User: My target is a DUF4143 domain-containing protein from a Gammaproteobacteria bacterium: MPRHILNWVHWRQDAYGDDLALHYFRDRDGREVDFVVTDRREPSLLVECKLSDGGPARGLKYLAGKFPKAEAWQIAATGRKRYKTPAGIRVAPAEVFLSGLV

My starting design is a 91-residue minibinder: MSLEEKKEAARRRLRRFRRNMNRFYRMMSRAVDSGDAFTPEGFDDDDLTYISPEEVKARFRAFFGLAYAYMRRRMLEALEEEEEEEEEEEQ

Computed backbone of the complex, before any changes:
């Protein structure tokens, strides 16, 4: 019996109708995260989009470390790698990220 | 697994991807369009740029569209190769 839903999908259901906002992050050091989703002004979901497989981007590592309660994903358009870092960053193909929306 | 079963499995996977994309867009469309930019604690004021729900959908459409096109192309190439092999074996 499947009981699990990916954390960010469950977060969406729990935060449904709340004060969500979306931002793009880029600082002076060139650290970048494509999507920062805030819920009631706190980072809740971090998504970095890459064309192909690679290790976690430095911007995503920076924000994931700074906001450990936020779900952090690096998703690849053409890649196959799927794993979770010790720091909790989920690295996955775009298809896997989307399938968590059940 | 027969070639026809592989073709049908590929079609189902592509349909599911599109369906899940549309679900994601619907969820992101519920984001509040706040007119006030608020910088959460821990960010410098200039490090964040607000993105409207419409712009979010456009950026994700570009990214997921690329993912879909690549996946479709690879699946078709693999199926065409198998089809040619089967035709050669049948004469």
């Amino acid at each position: 019996m499947p009981r699990h839903i990916l954390n960010w999908v469950h977060w969406r259901q729990d935060a449904y109708g709340d004060d969500l906002a979306l931002h793009y992050f880029r600082d002076r050091d060139g650290r970048e995260v494509d999507f920062v989703v805030t819920d009631r002004r706190e980072p809740s979901l971090l998504v970095e989009c890459k064309l192909s497989d690679g290790g976690p981007a430095r911007g995503l590592k920076y924000l994931a470390g700074k906001f450990p309660k936020a779900e952090a994903w690096q998703i690849a358009a053409t890649g196959r790698k799927r794993y979770k870092t010790p720091a909790g960053i989920r690295v996955a193909p775009a298809e896997v990220f989307l399938s968590g929306l059940v | 697994m027969s070639l026809e079963e592989k073709k049908e499995a590929a079609r189902r996977r592509l349909r599911r991807f599109r369906r899940n994309m549309n679900r994601f867009y619907r969820m992101m469309s519920r984001a509040v369009d706040s007119g006030d930019a608020f910088t959460p604690e821990g960010f410098d004021d200039d490090d964040l740029t607000y993105i409207s729900p419409e712009e979010v959908k456009a950026r994700f459409r570009a990214f997921f569209g690329l993912a879909y096109a690549y996946m479709r192309r690879r699946m078709l190439e693999a199926l065409e190769e198998e089809e040619e092999e089967e035709e050669e074996e049948e004469q």

How does it sit on the target?

Reply: The structures and binding changes described here are all computed, not measured. The binder uses two helices and the long loop between them. On helix 1, R13 forms a salt bridge with target E95, and F24 rests against target W8, F97, L98 and L101. The loop makes backbone hydrogen bonds along target L20 to R26. On helix 2, F63 and F64 cover a hydrophobic surface around target I75 and A94. This design is the current lead.

User: Do L48I, I51R and L79E make it a weaker binder?

Reply: Not weaker, just about equivalent in the prediction, so the current lead stays. In the loop, I48 trades target H23 and F25 for Y24 and a backbone bond to R26. R51 gains salt bridges to target E32 and D34 but gives up a backbone bond to L22 and contact with H23 and F35, so gains and losses may cancel. Binder position 79, on helix 2, has no lasting contact either way.

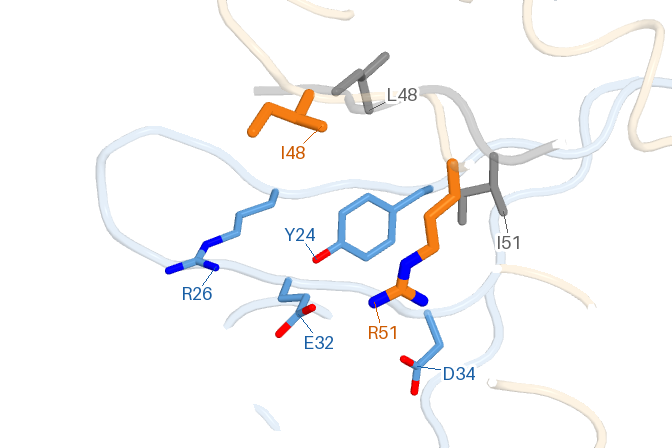
I51R and L48I near target Y24, R26, E32 and D34, with the old binder overlaid on the new pose, old side chains gray, new ones orange and target residues blue. In every panel, a dashed line is a polar contact in that particular model; the text counts only contacts that most of the models share.

User: Does the candidate with V32D, F60L and F64P retain, exceed or fall short of the current lead's binding?

Reply: It is predicted to fall far short. Binder V32 had a backbone bond to target L20, F60 touched F35, and F64 covered I75, A94, F97 and L98. The candidate cannot be placed reliably, so its contacts are unknown. Proline may disrupt helix 2, though no mutation is isolated.

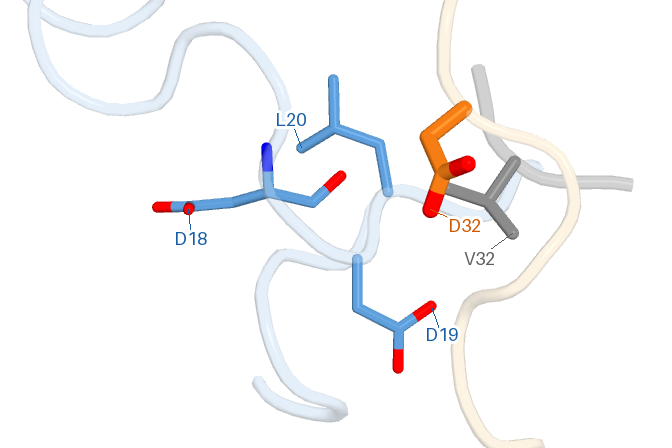
V32D, overlaid on the earlier pose, near target D18, D19 and L20.

User: In which direction do M21A, L48I and I51R push binding?

Reply: Upward, as modelled, and this becomes the current lead. I48 again bonds to the backbone of target R26, and R51 pairs with target E32 and D34. Those two mutations gave no gain alongside L79E, which points to M21A on helix 1. Both methionine and alanine only graze target L98, so their contacts don't explain it; a smaller residue may let the helix settle better.

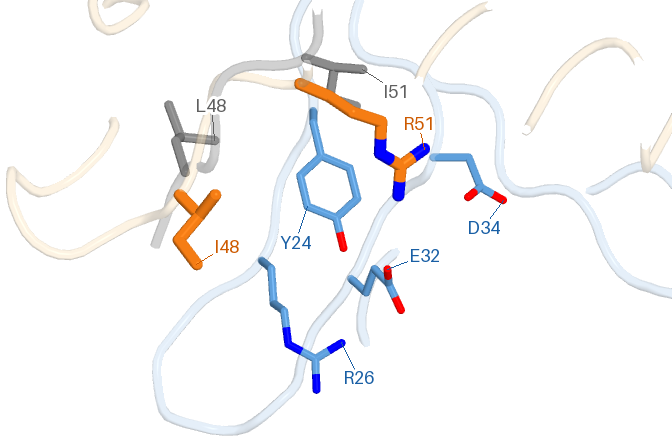
I51R and L48I, with the old binder overlaid on the new pose, near target Y24, R26, E32 and D34.

User: What's the binding verdict on R30E, F43I and F63H?

Reply: Unfavorable: weaker predicted binding. E30 on helix 1 gains a salt bridge to target R12. However, loop residue I43 leaves target P43, L63 and F67, keeping F25 and adding Y62, while H63 loses target A94. Giving up two hydrophobic phenyl rings plausibly outweighs the new charge pair.

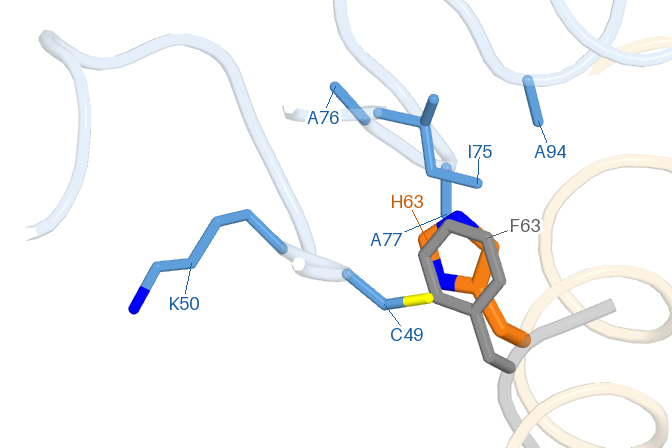
F63H among target C49, K50, I75, A76, A77 and A94.

User: Would R23K, F24I and D46H weaken binding?

Reply: Yes, the prediction is a weaker binder. I24 keeps target F97, L98 and L101 but no longer reaches W8, suggesting that this patch needs a larger side chain. K23 loses arginine's contact with target L101, and loop position 46 still only brushes target R28.

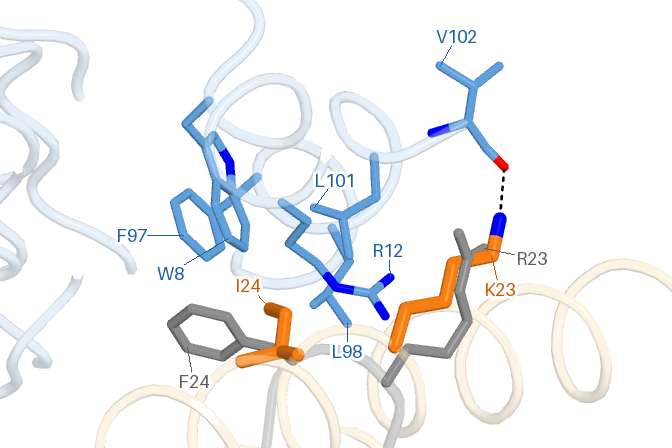
F24I and R23K near target W8, R12, F97, L98, L101 and V102.

User: Do F43L, I48E and Y70E match, beat or trail the current lead?

Reply: They trail it in predicted binding. E48 loses both the contact with target Y24 and the backbone bond to R26, which may loosen the loop. L43 exchanges target P43 for K66, and position 70 on helix 2 stays against target T78.

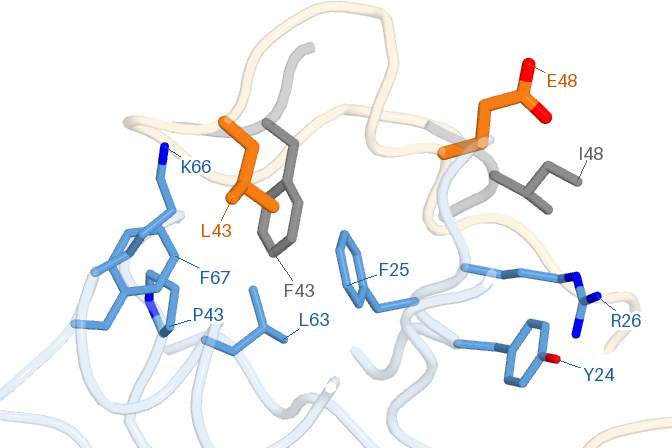
F43L and I48E near target Y24, F25, R26, P43 and K66.

User: Which way do R13H, F38Y and L66A move binding?

Reply: Downward, in the model. H13 replaces the salt bridge to target E95 with a hydrogen bond, and A66 on helix 2 scarcely reaches target L51 and A77, which leucine covered. In the loop, Y38 keeps its packing and hydrogen-bonds to target T38 instead of H23, apparently without making up the difference.

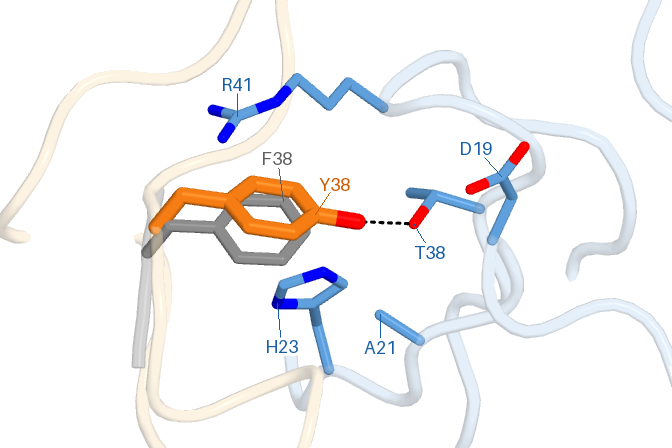
F38Y near target A21, H23, T38 and R41.

User: What's the verdict on A31E, E41T and Y70F?

Reply: Unfavorable: binding is expected to weaken. The loop's small A31 nestles against target L20, A21 and L22, whereas glutamate only skims L20, perhaps being too long and polar for that spot. Further along the loop, T41 adds a hydrogen bond to target E42. F70 keeps the contact with target T78.

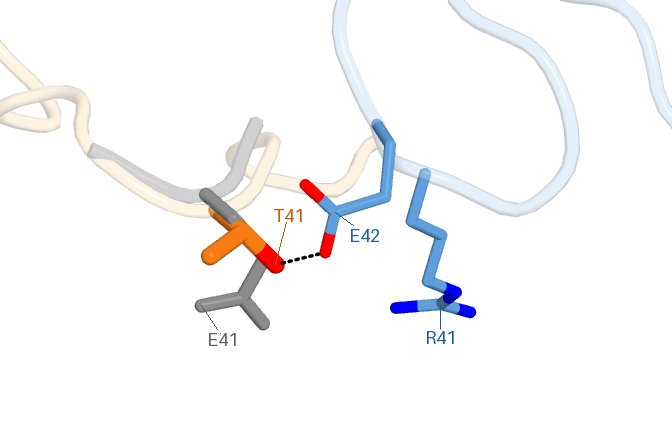
E41T beside target R41 and E42.

User: Is the binder weaker with R13Y, A21L and R59Y?

Reply: Yes, far weaker by prediction. Y13 and, on helix 2, Y59 offer only hydrogen bonds where the arginines formed salt bridges with target E95 and D34. Binder R51 also loses its bridge to D34. L21 gains contact with target L98, but the lost charge pairing probably matters more.

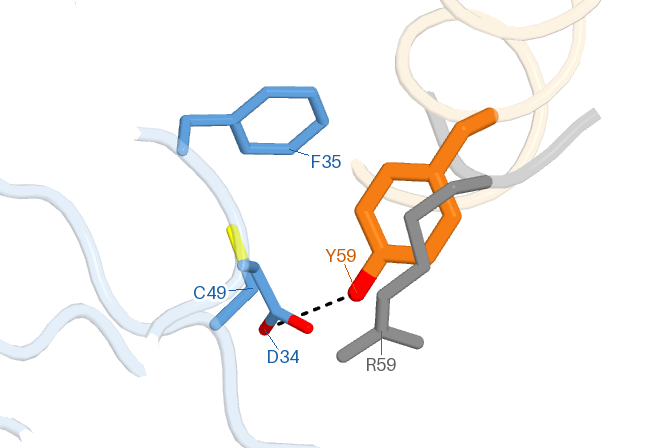
R59Y near target D34, F35 and C49.

User: Determine whether F24G, F60M and F63Y retain, exceed or fall short of the current lead's binding.

Reply: They fall far short, as computed. Without a side chain, G24 abandons target W8, F97 and L98, and glycine may also destabilize helix 1. M60 gains contact with target F35, while Y63 hydrogen-bonds to the target backbone at K50, I75 and A77 but loses A76 and A94. F24G is a likely contributor, though it isn't tested alone.

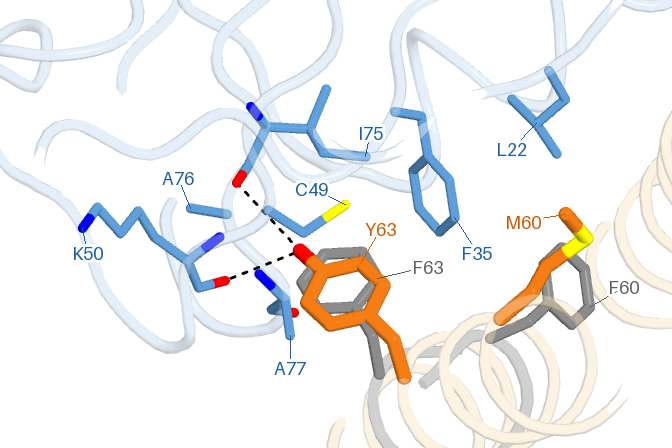
F63Y and F60M near target F35, K50, I75 and A77.

User: Where do A21V, G42F and T49I push binding?

Reply: Downward, the prediction says. In the loop, F42 reaches target T38, P43 and F67 but loses glycine's backbone hydrogen bond to K66. I49 bonds to target R26 instead of H23 and Y24. V21, like alanine, hardly meets target L98. With contacts both gained and lost, the cause is unclear.

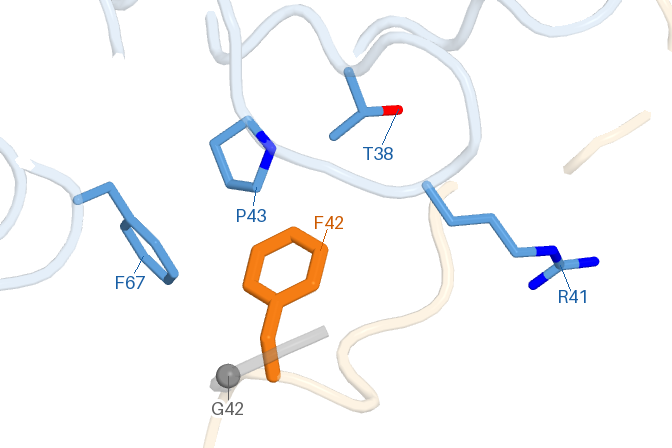
G42F near target T38, R41, P43 and F67.

User: How do A31S, D36E and R51K come out?

Reply: Unfavorably, with weaker modelled binding. All three lie in the loop. S31 gains a hydrogen bond to target L20 but loses L22. E36 drops the salt bridge to target R41, and K51 drops those to E32 and D34. Both keep their charge, so side-chain length and shape may matter too.

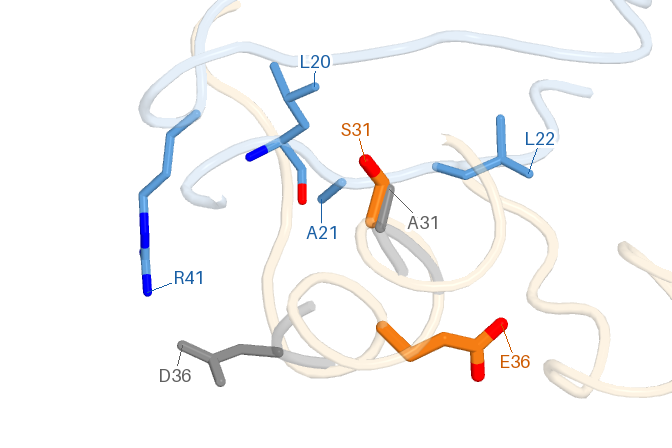
A31S and D36E near target L20, A21, L22 and R41.

User: Do R13K, F24V and D46K make a weaker binder?

Reply: Yes, a much weaker one in the prediction. K13 lets go of target E95, and V24 keeps target W8 and L98 but loses F97 and L101. K46 brings a positive charge close to target R28, where repulsion is likely. Any of these could contribute.

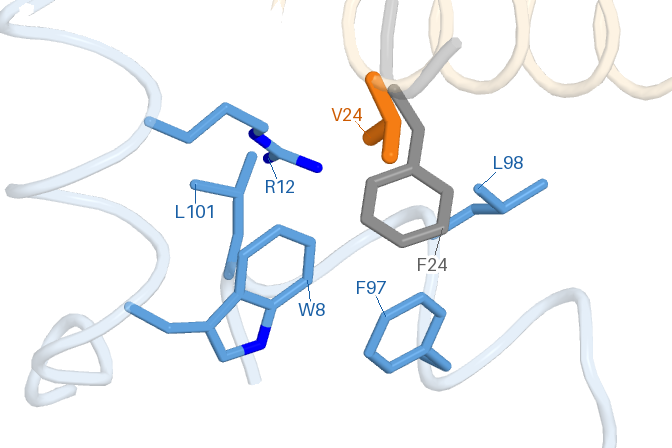
F24V near target W8, F97, L98 and L101.

User: Does the candidate with D46E, F60A and Y70H retain, exceed or fall short of the current lead's binding?

Reply: It is predicted to exceed it and becomes the current lead. On helix 2, A60 touches target F35, whereas F60 had no lasting contact in the previous lead. E46 still just grazes target R28, and H70 stays on T78. The pose shifts, with binder F38 moving onto target V36 and T38 and binder V32 bonding to the L20 backbone. Less bulk at position 60 may allow this, but no single mutation can be credited.

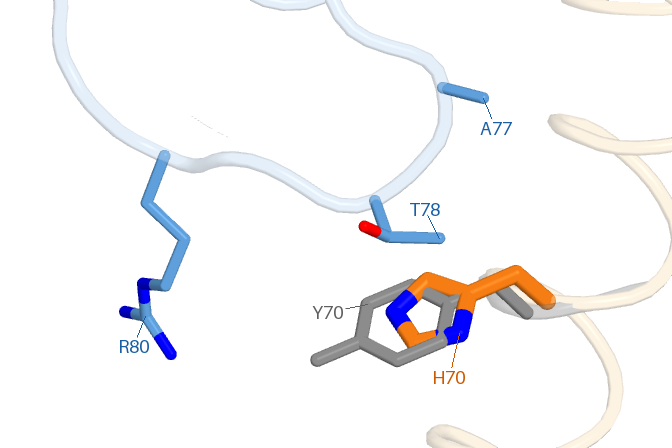
Y70H near target A77, T78 and R80.

User: In which direction do V32A, T39E and L66R take binding?

Reply: Downward, as computed. In the loop, A32 keeps the backbone bond to target L20, and position 39 remains without a stable contact. R66 lies against target L51, as leucine did. These contacts explain little, although elsewhere on helix 2, R59 loses its bond to target C49 and F63 loses K50.

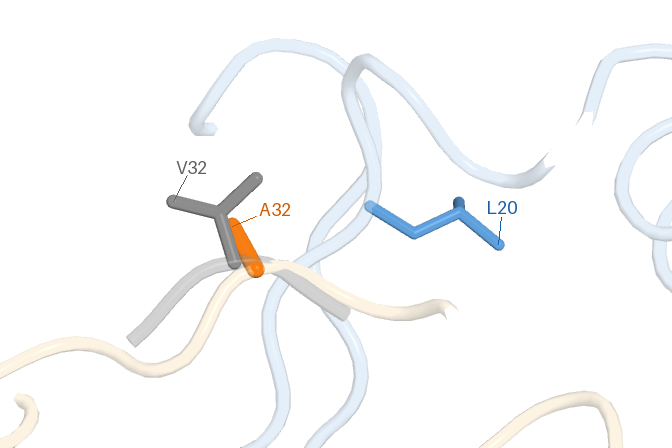
V32A beside target L20.

User: What's the binding verdict on A9D, T39E and L66R?

Reply: Unfavorable: predicted binding weakens. Binder positions 9, on helix 1, and 39 make no lasting contact before or after. R66 still meets target L51, but binder R59 loses target D34 and F35. Both candidates carrying T39E and L66R disturb R59, which casts suspicion on that pair without separating them.

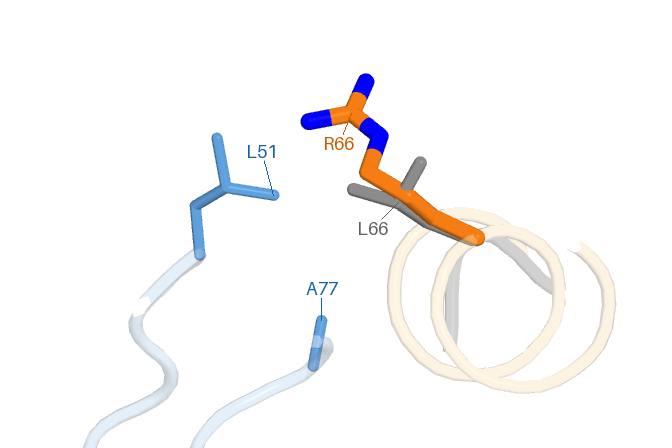
L66R near target L51 and A77.

User: Will D47N, I48E and T49V weaken the binder?

Reply: Yes, according to the model. N47 gives up the salt bridge and backbone bond to target R28, bonding to Y24 and R26 instead. E48 leaves target F25 and takes over the R26 backbone bond from binder position 49, where valine rests on Y24 and R26. The loop's pairing seems to slip, and E48 may sit poorly against the target's acidic D27.

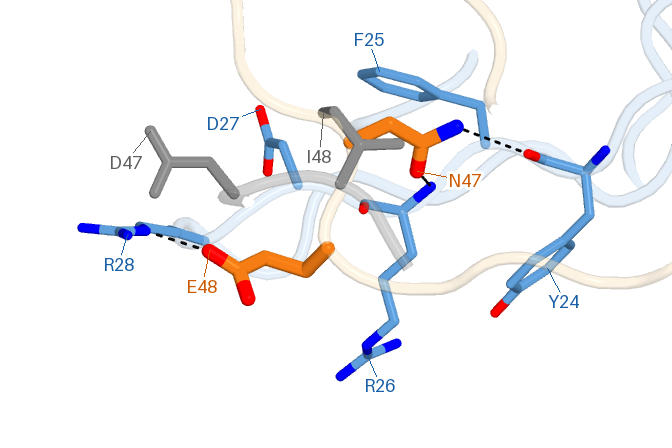
I48E and D47N along target Y24 to R28.

User: Do R30I, E41D and R51F match, beat or trail the current lead?

Reply: They trail it by a wide predicted margin. I30 cannot make arginine's hydrogen bonds to the target backbone at W11 and Y16. D41 swaps a backbone bond to target K66 for one to R41, landing near the like-charged E42. F51 still touches target Y24 but loses its hydrogen bond. The pose shifts, possibly because these polar anchors are gone.

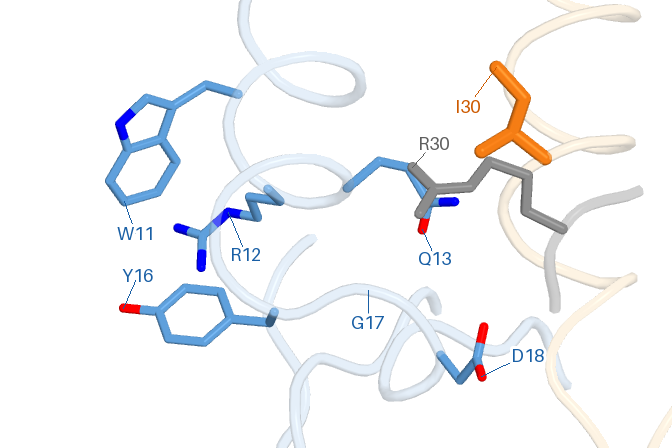
R30I near target W11, R12 and Y16.

User: Which design is best overall?

Reply: The one carrying M21A, D46E, L48I, I51R, F60A and Y70H. It is predicted to bind better than the start, with a confidently modelled interface.

Its sequence is: MSLEEKKEAARRRLRRFRRNANRFYRMMSRAVDSGDAFTPEGFDDEDITYRSPEEVKARARAFFGLAYAHMRRRMLEALEEEEEEEEEEEQ

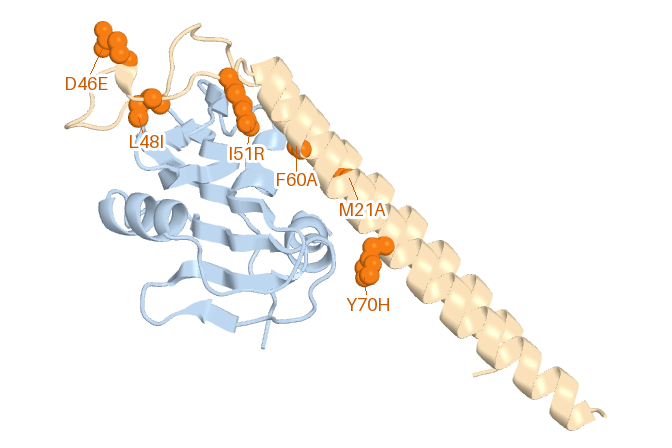
The whole final complex, with the target pale blue, the binder pale orange and side chains that differ from the start as orange spheres.

User: What does this target want from a binder?

Reply: The mutations come in groups, so preferences at single positions are inferences. The predictions favor large hydrophobic anchors on both helices: F24 against target W8, F97 and L98, and F63 and F64 around target I75 and A94, with L66 on target L51. They favor arginine at binder positions 13 and 59, opposite target E95 and D34, and at 30 and 51, where it makes hydrogen bonds in the final pose.

Small residues appear to suit binder positions 21, 31 and 60. The loop does best with its backbone paired to target L20, R26 and R28, F38 on the hydrophobic surface around target V36, I48 against target F25, and an acidic D47 beside target R28.

The predictions argue against shrinking binder F24, replacing those arginines even with lysine, putting proline in helix 2, or placing charges at binder positions 31, 48 and 66.